Engineer: The site on this STAS domain-containing protein from Rhodocyclales poses a mixed chemical problem: a helix presents hydrophobic side chains among charged ones, beside a strand and loop with polar backbone groups. A nanobody has to cover the greasy parts without leaving buried polar atoms unpaired.

The target sequence is: MSAIRRAFTEDFTIYRVAELKPVLLAVIQEGEHIELDLSGVEHMDSAGCQLLIFAKREAGAAGKTLAIVAHSRAVQSLIEFYNLAAWFGDPLVVPAA

The starting nanobody is: QVQLQESGGGLVQPGGSLRLSCAASGFTVGSNYMSWVRQAPGEGREWVSTIFPNSDKTYYADSVEGRFTIARDNVKNTLYLLMDSLKSDDTAVYYCARHVLYSGGRTRTYWGQGTQVTVSS

The predicted pose of the binder on its target:
């Protein structure tokens, strides 16, 4: 059982998604359970959301899991706007207090 | 010093074929994540294909899968893109790219200067 957590600090926007796709493919190869820490991502647009959908699809095709385990406010706002929270993780991933 | 130099672009008719080359210096192609990325006039950059280091594992964008093949020659230290069944939508500048992943979440991409592919009658 191999869990990999990868933090990102780059913008997830139309200007960066083409170079980030190969990076996400590489991260997916590194483990069986991929956890993305996006708390350092200050800017995201709809192309960035599509990039995350791409990554989730590719992980699933490889028999792996991919979840977002931390969000910046920018990332959270777009995920909520597109109603995608369940797609990127367990819809009940709420810290037990 | 890292250098990437693309060649092999040109004018081709729809349905035609081209082979793009990317000669690399300052690093070994076989030990790096290498990609082709294209940019059509007035558009953002679009990822086309990636080949993984130390393996023949390859990935393709849906728009080119089945028509394009990424390959490398480690003796010549050269990356290739074999393009078949070309369409007008494939018209773009094609860039060779090397991706470096650092711990701590930083990444860097090294780009070539690009080679123009034009698919038109």

Analyst: All structures and binding effects here are computed predictions, not experimental findings. Numbering runs sequentially along each chain, with no antibody scheme. At the start, the binder's CDR1, CDR2 and framework Trp47 cover the target helix around Pro22, Leu25 and Ala26, while CDR3 reaches target Arg6, Glu10, Glu19 and Val23.

Engineer: If the starting design acquires Y33T+F52S+Y59F in the first round, which way does binding move?

Analyst: Upward, the predictions say, and this becomes the incumbent, the design that subsequent changes build on. In CDR1, binder Tyr33 touches target Ala26, whereas the smaller Thr33 also reaches Pro22. In CDR2, Ser52 gives up the ring's packing on target Leu25, Ala26 and Gln29, only grazing the last. Binder Phe59 keeps target Leu25 and adds Gln29. The gains may outweigh that loss, but no single change can take the credit.

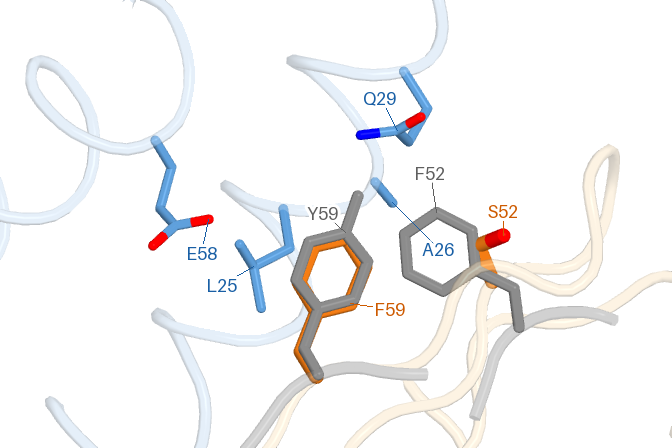
Y59F and F52S are shown with old side chains in gray, new ones in orange, and target Leu25, Ala26, Gln29 and Glu58 in blue. These views use one predicted model apiece and draw its polar contacts as dashes; some don't hold up in repeat predictions, and the text doesn't count them.

Engineer: Weaker or stronger: the binder with T50N+L101S?

Analyst: Much weaker, as modelled. In the incumbent, CDR2's Thr50 rests on target Pro22, and CDR3's Leu101 on target Arg6, Phe8 and Val23. The variant has no reliable placement, so it is only an inference that these more polar replacements sacrifice hydrophobic packing.

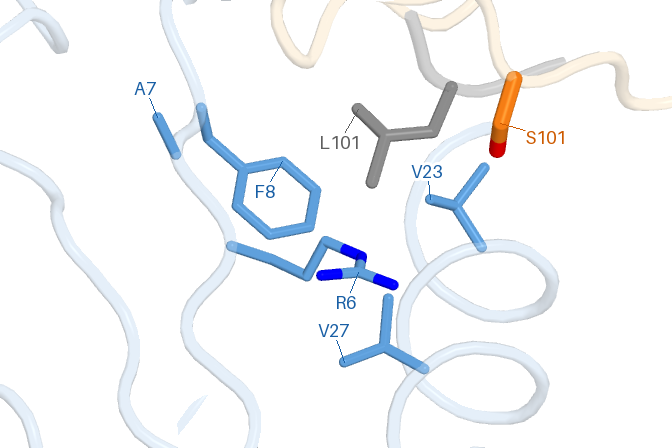
L101S is laid onto the earlier pose beside target Arg6, Phe8 and Val23.

Engineer: Assume T50Y+L101Y is introduced. Is binding predicted to drop?

Analyst: Yes, it is predicted to drop steeply. No convincing complex emerges. Two bulky rings may crowd the spaces that threonine and leucine fill against target Pro22 and Val23.

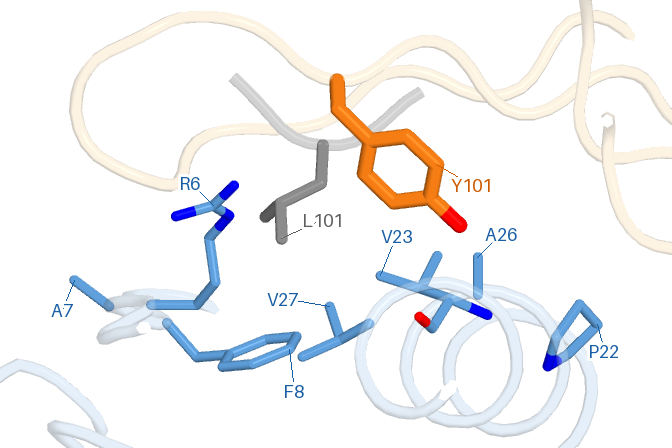
L101Y is overlaid on the earlier pose near target Arg6, Phe8, Pro22 and Val23.

Engineer: Does R106G+T109I favour binding or disfavour it?

Analyst: Disfavours it, by prediction. In CDR3, Gly106 loses the backbone hydrogen bond that Arg106 makes to target Thr9. Binder Ile109 has no hydroxyl to continue Thr109's hydrogen bond with target Glu19, and hardly reaches it. The binder also shifts, shedding contacts on target Pro22 and Val23, so those polar links may help hold it in register.

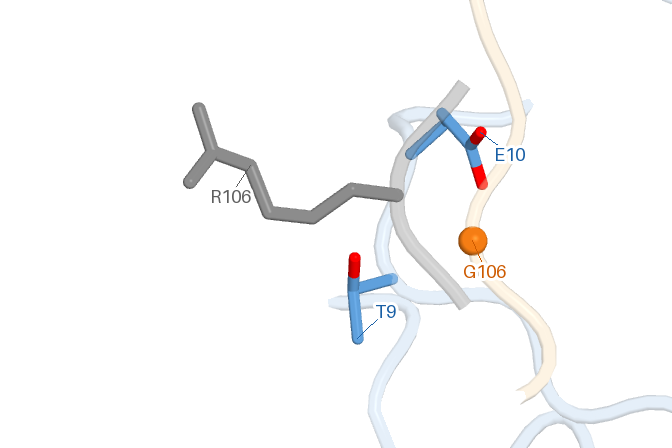
R106G appears with target Thr9 and Glu10.

Engineer: Does F59H+L101M make this a better binder?

Analyst: No, predicted binding is about the same, and the incumbent stays. Binder Met101 covers target Arg6, Phe8 and Val23 just as leucine does, suggesting that a flexible hydrophobic chain of similar size suits this patch. Binder His59 keeps target Leu25 but lets go of Gln29.

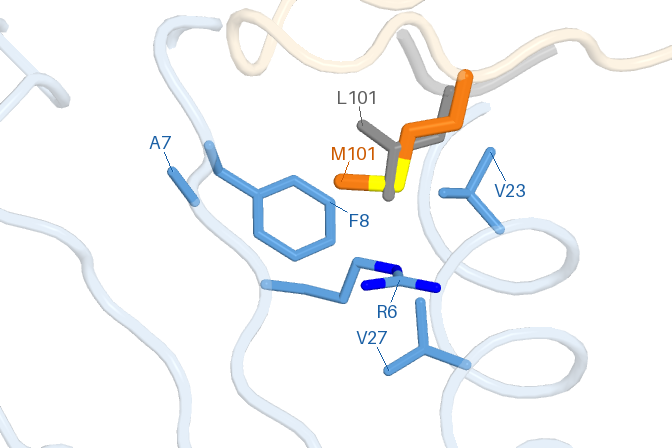
L101M is drawn among target Arg6, Phe8 and Val23.

Engineer: Suppose the incumbent takes on T50N+F59R+T107S. Where does binding go?

Analyst: Far downward, in the predictions. Binder Asn50 still touches target Pro22, and Arg59 keeps target Leu25 while adding a salt bridge to Glu58. In CDR3, Ser107 hydrogen-bonds to target Glu10 and touches Val23, but lacks Thr107's backbone bond to Glu10 and its bond to target Arg16. Binder Gly105 also loses its bonds to target Thr9. The new salt bridge apparently cannot make up for the disturbed loop.

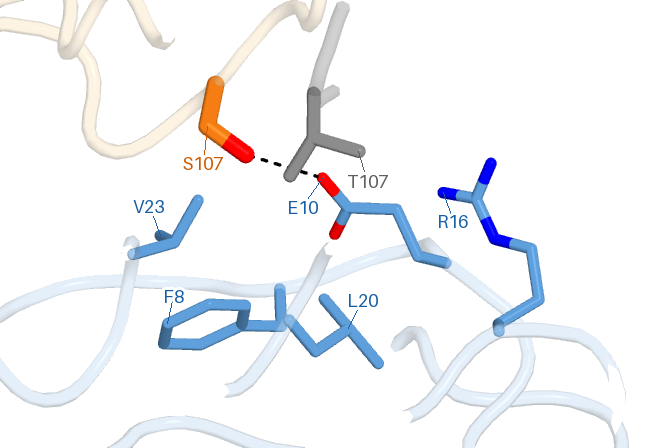
T107S is shown near target Glu10, Arg16 and Val23.

Engineer: Is the binder weaker or stronger with T33H+F59Y+G105P?

Analyst: It is predicted to be far weaker. Binder His33 trades target Pro22 for Gln29, while Tyr59 keeps only target Leu25. CDR3's Gly105 pairs its backbone with that of target Thr9, but Pro105 merely leans on target Ala7. Proline lacks an amide hydrogen and restricts the backbone, which could undo the pairing. Binder Leu101 also slides from target Arg6 and Val23 to Ala26 and Glu30.

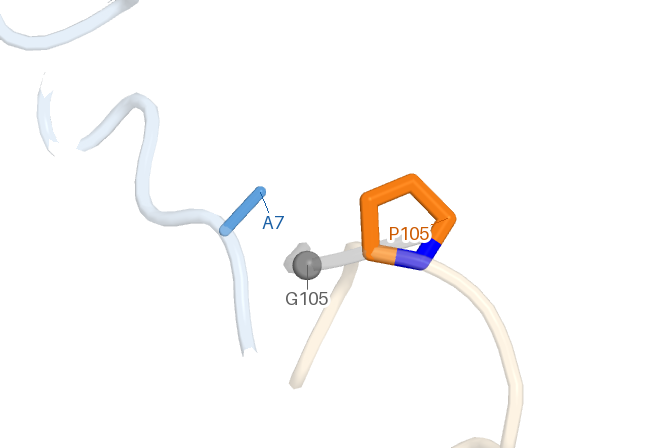
G105P is shown by target Ala7, with the old binder laid onto the new pose.

Engineer: With S35L+T50L+R106K in place, should we expect binding to fall?

Analyst: Yes, a large fall is expected. In the incumbent, binder Ser35 in CDR1 and Thr50 both meet target Pro22, and Arg106 bonds to target Thr9. Two leucines might overfill the space around the proline, but the variant's contacts are too uncertain to tell.

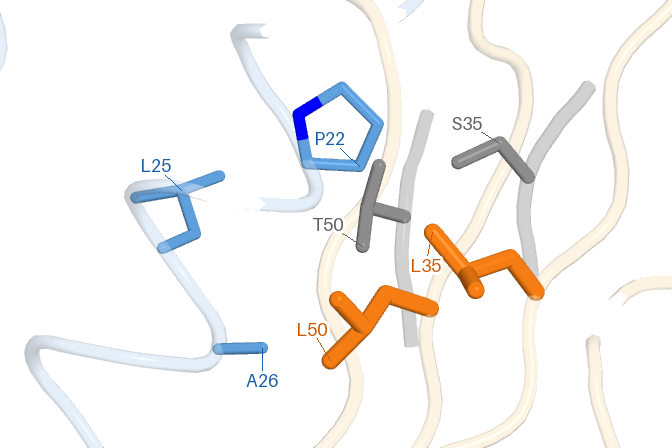
T50L and S35L appear with target Pro22, Leu25 and Ala26.

Engineer: Does T33W+K57Q+G105L work for binding or against it?

Analyst: Heavily against it, as computed. The changes replace binder Thr33 on target Pro22 and Ala26, CDR2's Lys57 on target Gln29, and Gly105 on target Thr9. Added bulk at both helix and loop is a plausible cause, though there is no dependable pose to confirm it.

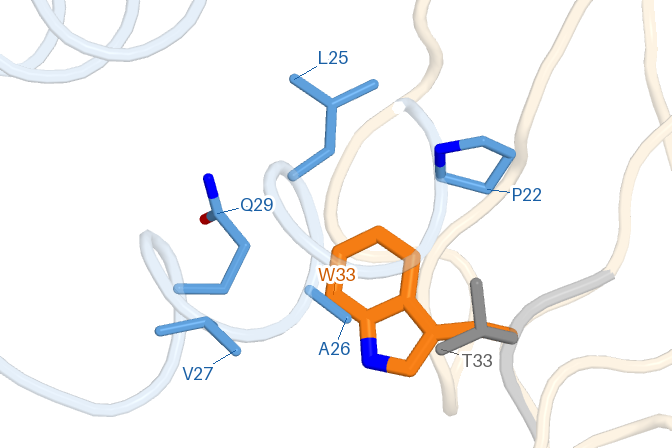
T33W is placed on the earlier pose near target Pro22, Ala26 and Gln29.

Engineer: Is this a better binder with F59W+T107V?

Analyst: No, it is modelled as a worse one. Binder Trp59 touches the same target Leu25 and Gln29 as phenylalanine. Binder Val107 has a methyl in place of threonine's hydroxyl, and exchanges hydrogen bonds with target Glu10 and Arg16 for packing on Arg6, Phe8 and Val23. Binder Leu101 moves from target Arg6 toward Ala26, Val27 and Glu30, so valine may be competing for its patch.

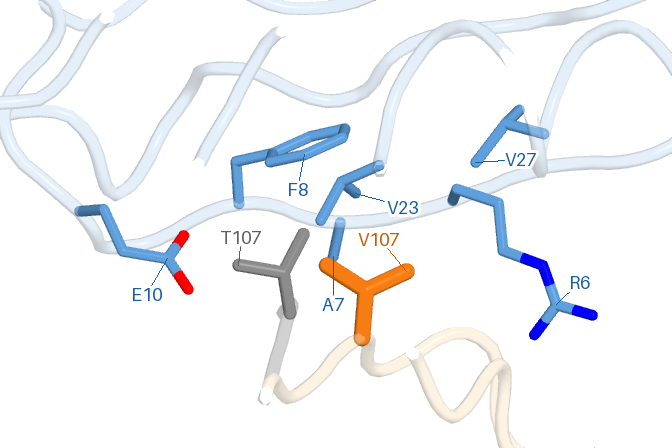
T107V is shown near target Arg6, Phe8, Glu10 and Val23, with the old binder laid onto the new pose.

Engineer: If the incumbent acquires T50K+G105T, in which direction does binding move?

Analyst: Sharply downward, by prediction, with no trustworthy docked arrangement. Binder Lys50 would bring a long, charged chain to the nonpolar ring of target Pro22, and a branched Thr105 may resist the backbone shape that glycine adopts against target Thr9.

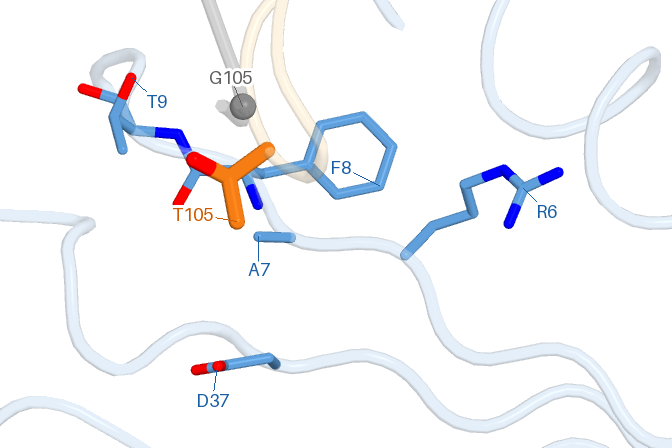
G105T is superposed on the earlier pose beside target Ala7, Phe8 and Thr9.

Engineer: Weaker or stronger with H99L+G105Y?

Analyst: Weaker, the predictions indicate. CDR3's His99 lies against target Glu19 and Pro22, whereas Leu99 meets Pro22 and Val23. Binder Tyr105 packs against target Arg6 and Ala7 but forfeits the Thr9 bonds, and binder Thr33 and Thr50 come off target Pro22. New side-chain packing seems a poor substitute for backbone pairing.

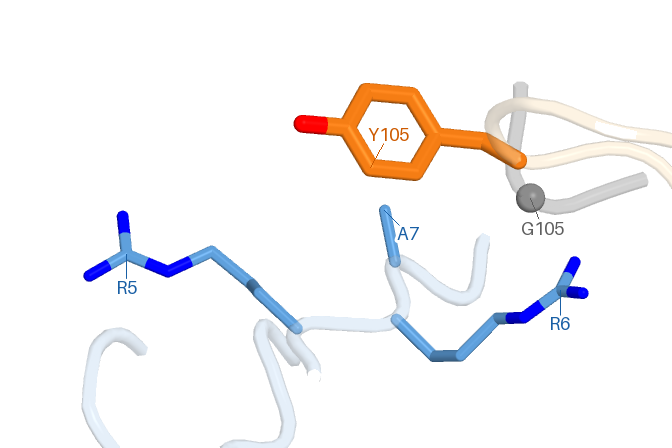
G105Y is shown by target Arg5, Arg6 and Ala7, with the old binder laid onto the new pose.

Engineer: Assume S35Y+F59N+T107Y is made. Does predicted binding drop?

Analyst: Yes, the predicted drop is large. The variant cannot be placed with confidence. Tyrosines may be too big where binder Ser35 meets target Pro22 and binder Thr107 meets target Glu10, while Asn59 offers target Leu25 less hydrophobic surface than phenylalanine does.

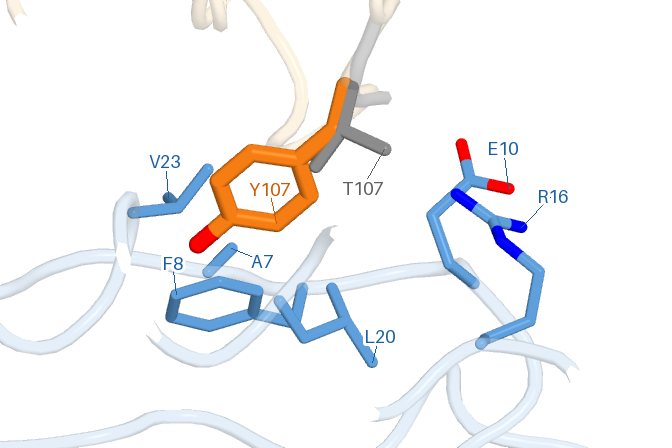
T107Y is laid onto the earlier pose among target Phe8, Glu10, Arg16 and Val23.

Engineer: Does S52L+F59I favour or disfavour binding?

Analyst: Favours it, as modelled, and this becomes the incumbent. Where binder Ser52 only brushes target Gln29, Leu52 lies across Leu25, Ala26 and Gln29. Binder Ile59 keeps target Leu25 and releases Gln29, which now hydrogen-bonds to binder Ser55 and the backbone of Pro53. Leucine plausibly restores hydrophobic cover while isoleucine leaves room for those bonds, but their contributions cannot be separated.

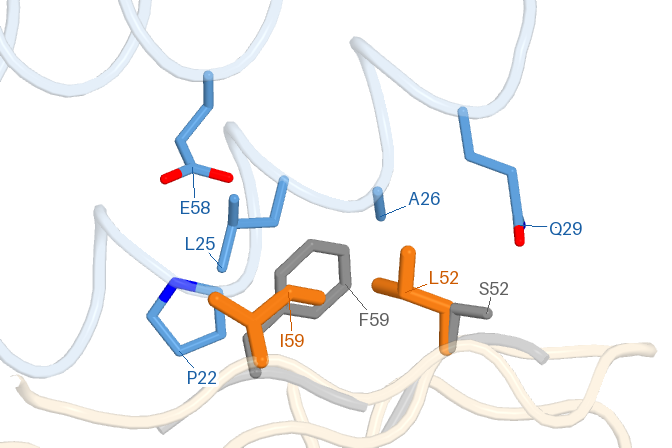
S52L and F59I are drawn with target Leu25, Ala26 and Gln29.

Engineer: Does L52G+P53V+T107Q make that incumbent a better binder?

Analyst: No, a much worse one is predicted, and its pose is unresolved. Gly52 removes the binder side chain covering target Leu25 and Ala26. Val53 may reshape the CDR2 turn that bonds to target Gln29, and Gln107 may be too long for threonine's place between target Glu10 and Val23.

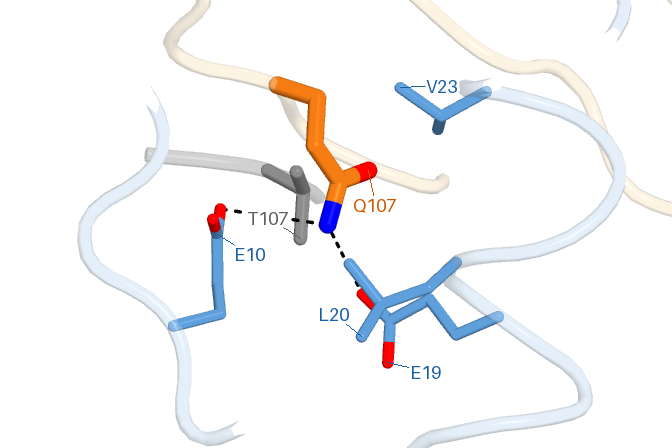
T107Q appears with target Glu10, Glu19, Leu20 and Val23.

Engineer: Were the incumbent to acquire L52F+P53A+S55G, which way would binding move?

Analyst: Downward, according to the predictions. Binder Phe52 reaches the same target residues as leucine, but Ala53 and Gly55 make no lasting contact, so the hydrogen bonds from these positions to target Gln29 disappear. Binder Leu101 also leaves target Phe8 and Val23. Either loss could contribute.

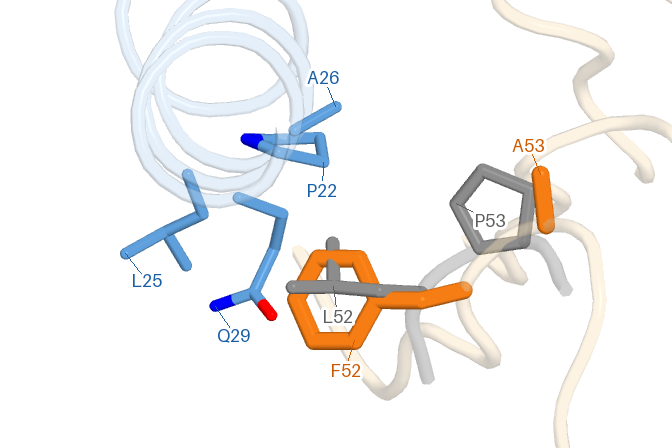
L52F and P53A are shown beside target Pro22, Leu25, Ala26 and Gln29.

Engineer: Weaker or stronger: the binder carrying L101V+G105L?

Analyst: Far weaker, as computed. The shorter binder Val101 just skims target Arg6, giving up leucine's packing there and on Phe8 and Val23. Binder Leu105 touches target Ala7 instead of bonding to Thr9. CDR3 thus appears to lose both a hydrophobic and a polar anchor.

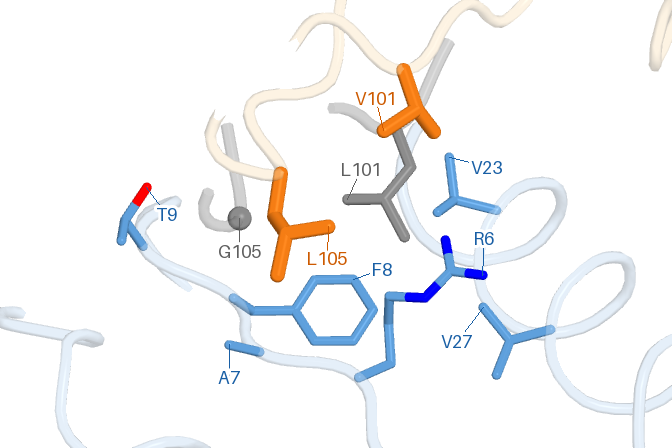
G105L and L101V are drawn with target Arg6, Ala7, Phe8, Thr9 and Val23.

Engineer: Which design comes out best overall?

Analyst: The one carrying Y33T+F52L+Y59I relative to the start. It is predicted to bind better than the starting nanobody, with a confidently modelled interface.

Its sequence is: QVQLQESGGGLVQPGGSLRLSCAASGFTVGSNTMSWVRQAPGEGREWVSTILPNSDKTIYADSVEGRFTIARDNVKNTLYLLMDSLKSDDTAVYYCARHVLYSGGRTRTYWGQGTQVTVSS

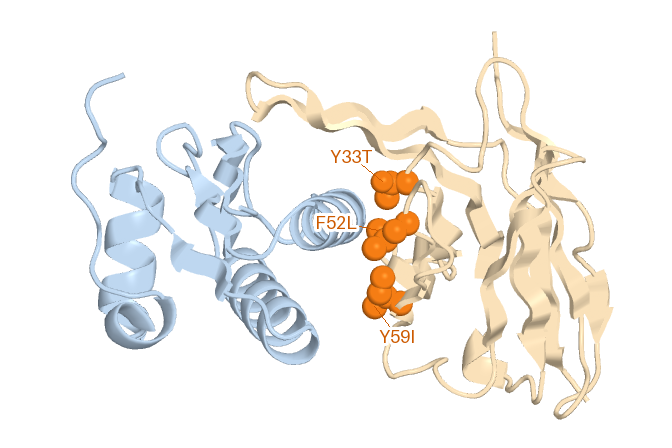
The whole final complex is shown with the target in pale blue, the binder in pale orange and the side chains that differ from the start as orange spheres.

Engineer: So what does this target want from a binder?

Analyst: Along the helix, the predictions favour compact residues around target Pro22, namely binder Thr33 and Thr50, flanked by Trp47 and His99. They favour aliphatic cover for target Leu25 from binder Leu52 and Ile59, and hydrogen bonds to target Gln29 from binder Ser55 and the Pro53 backbone. Target Glu19 takes a hydrogen bond from binder Thr109 and packing from Trp111.

Toward the strand and loop, they favour leucine or perhaps methionine at binder position 101, against target Arg6, Phe8 and Val23. Binder Gly105 supplies backbone pairing with target Thr9, and binder Thr107 fits between target Glu10 and Val23.

The changes come in groups, so advice on any one position is an inference. Still, every round that replaces binder Thr50, Gly105 or Thr107 lowers predicted binding, as does every round that adds bulk at binder position 33 or 35. The predictions favour leaving the space around target Pro22 uncrowded, and adding hydrophobic contact only where the existing hydrogen bonds can largely survive.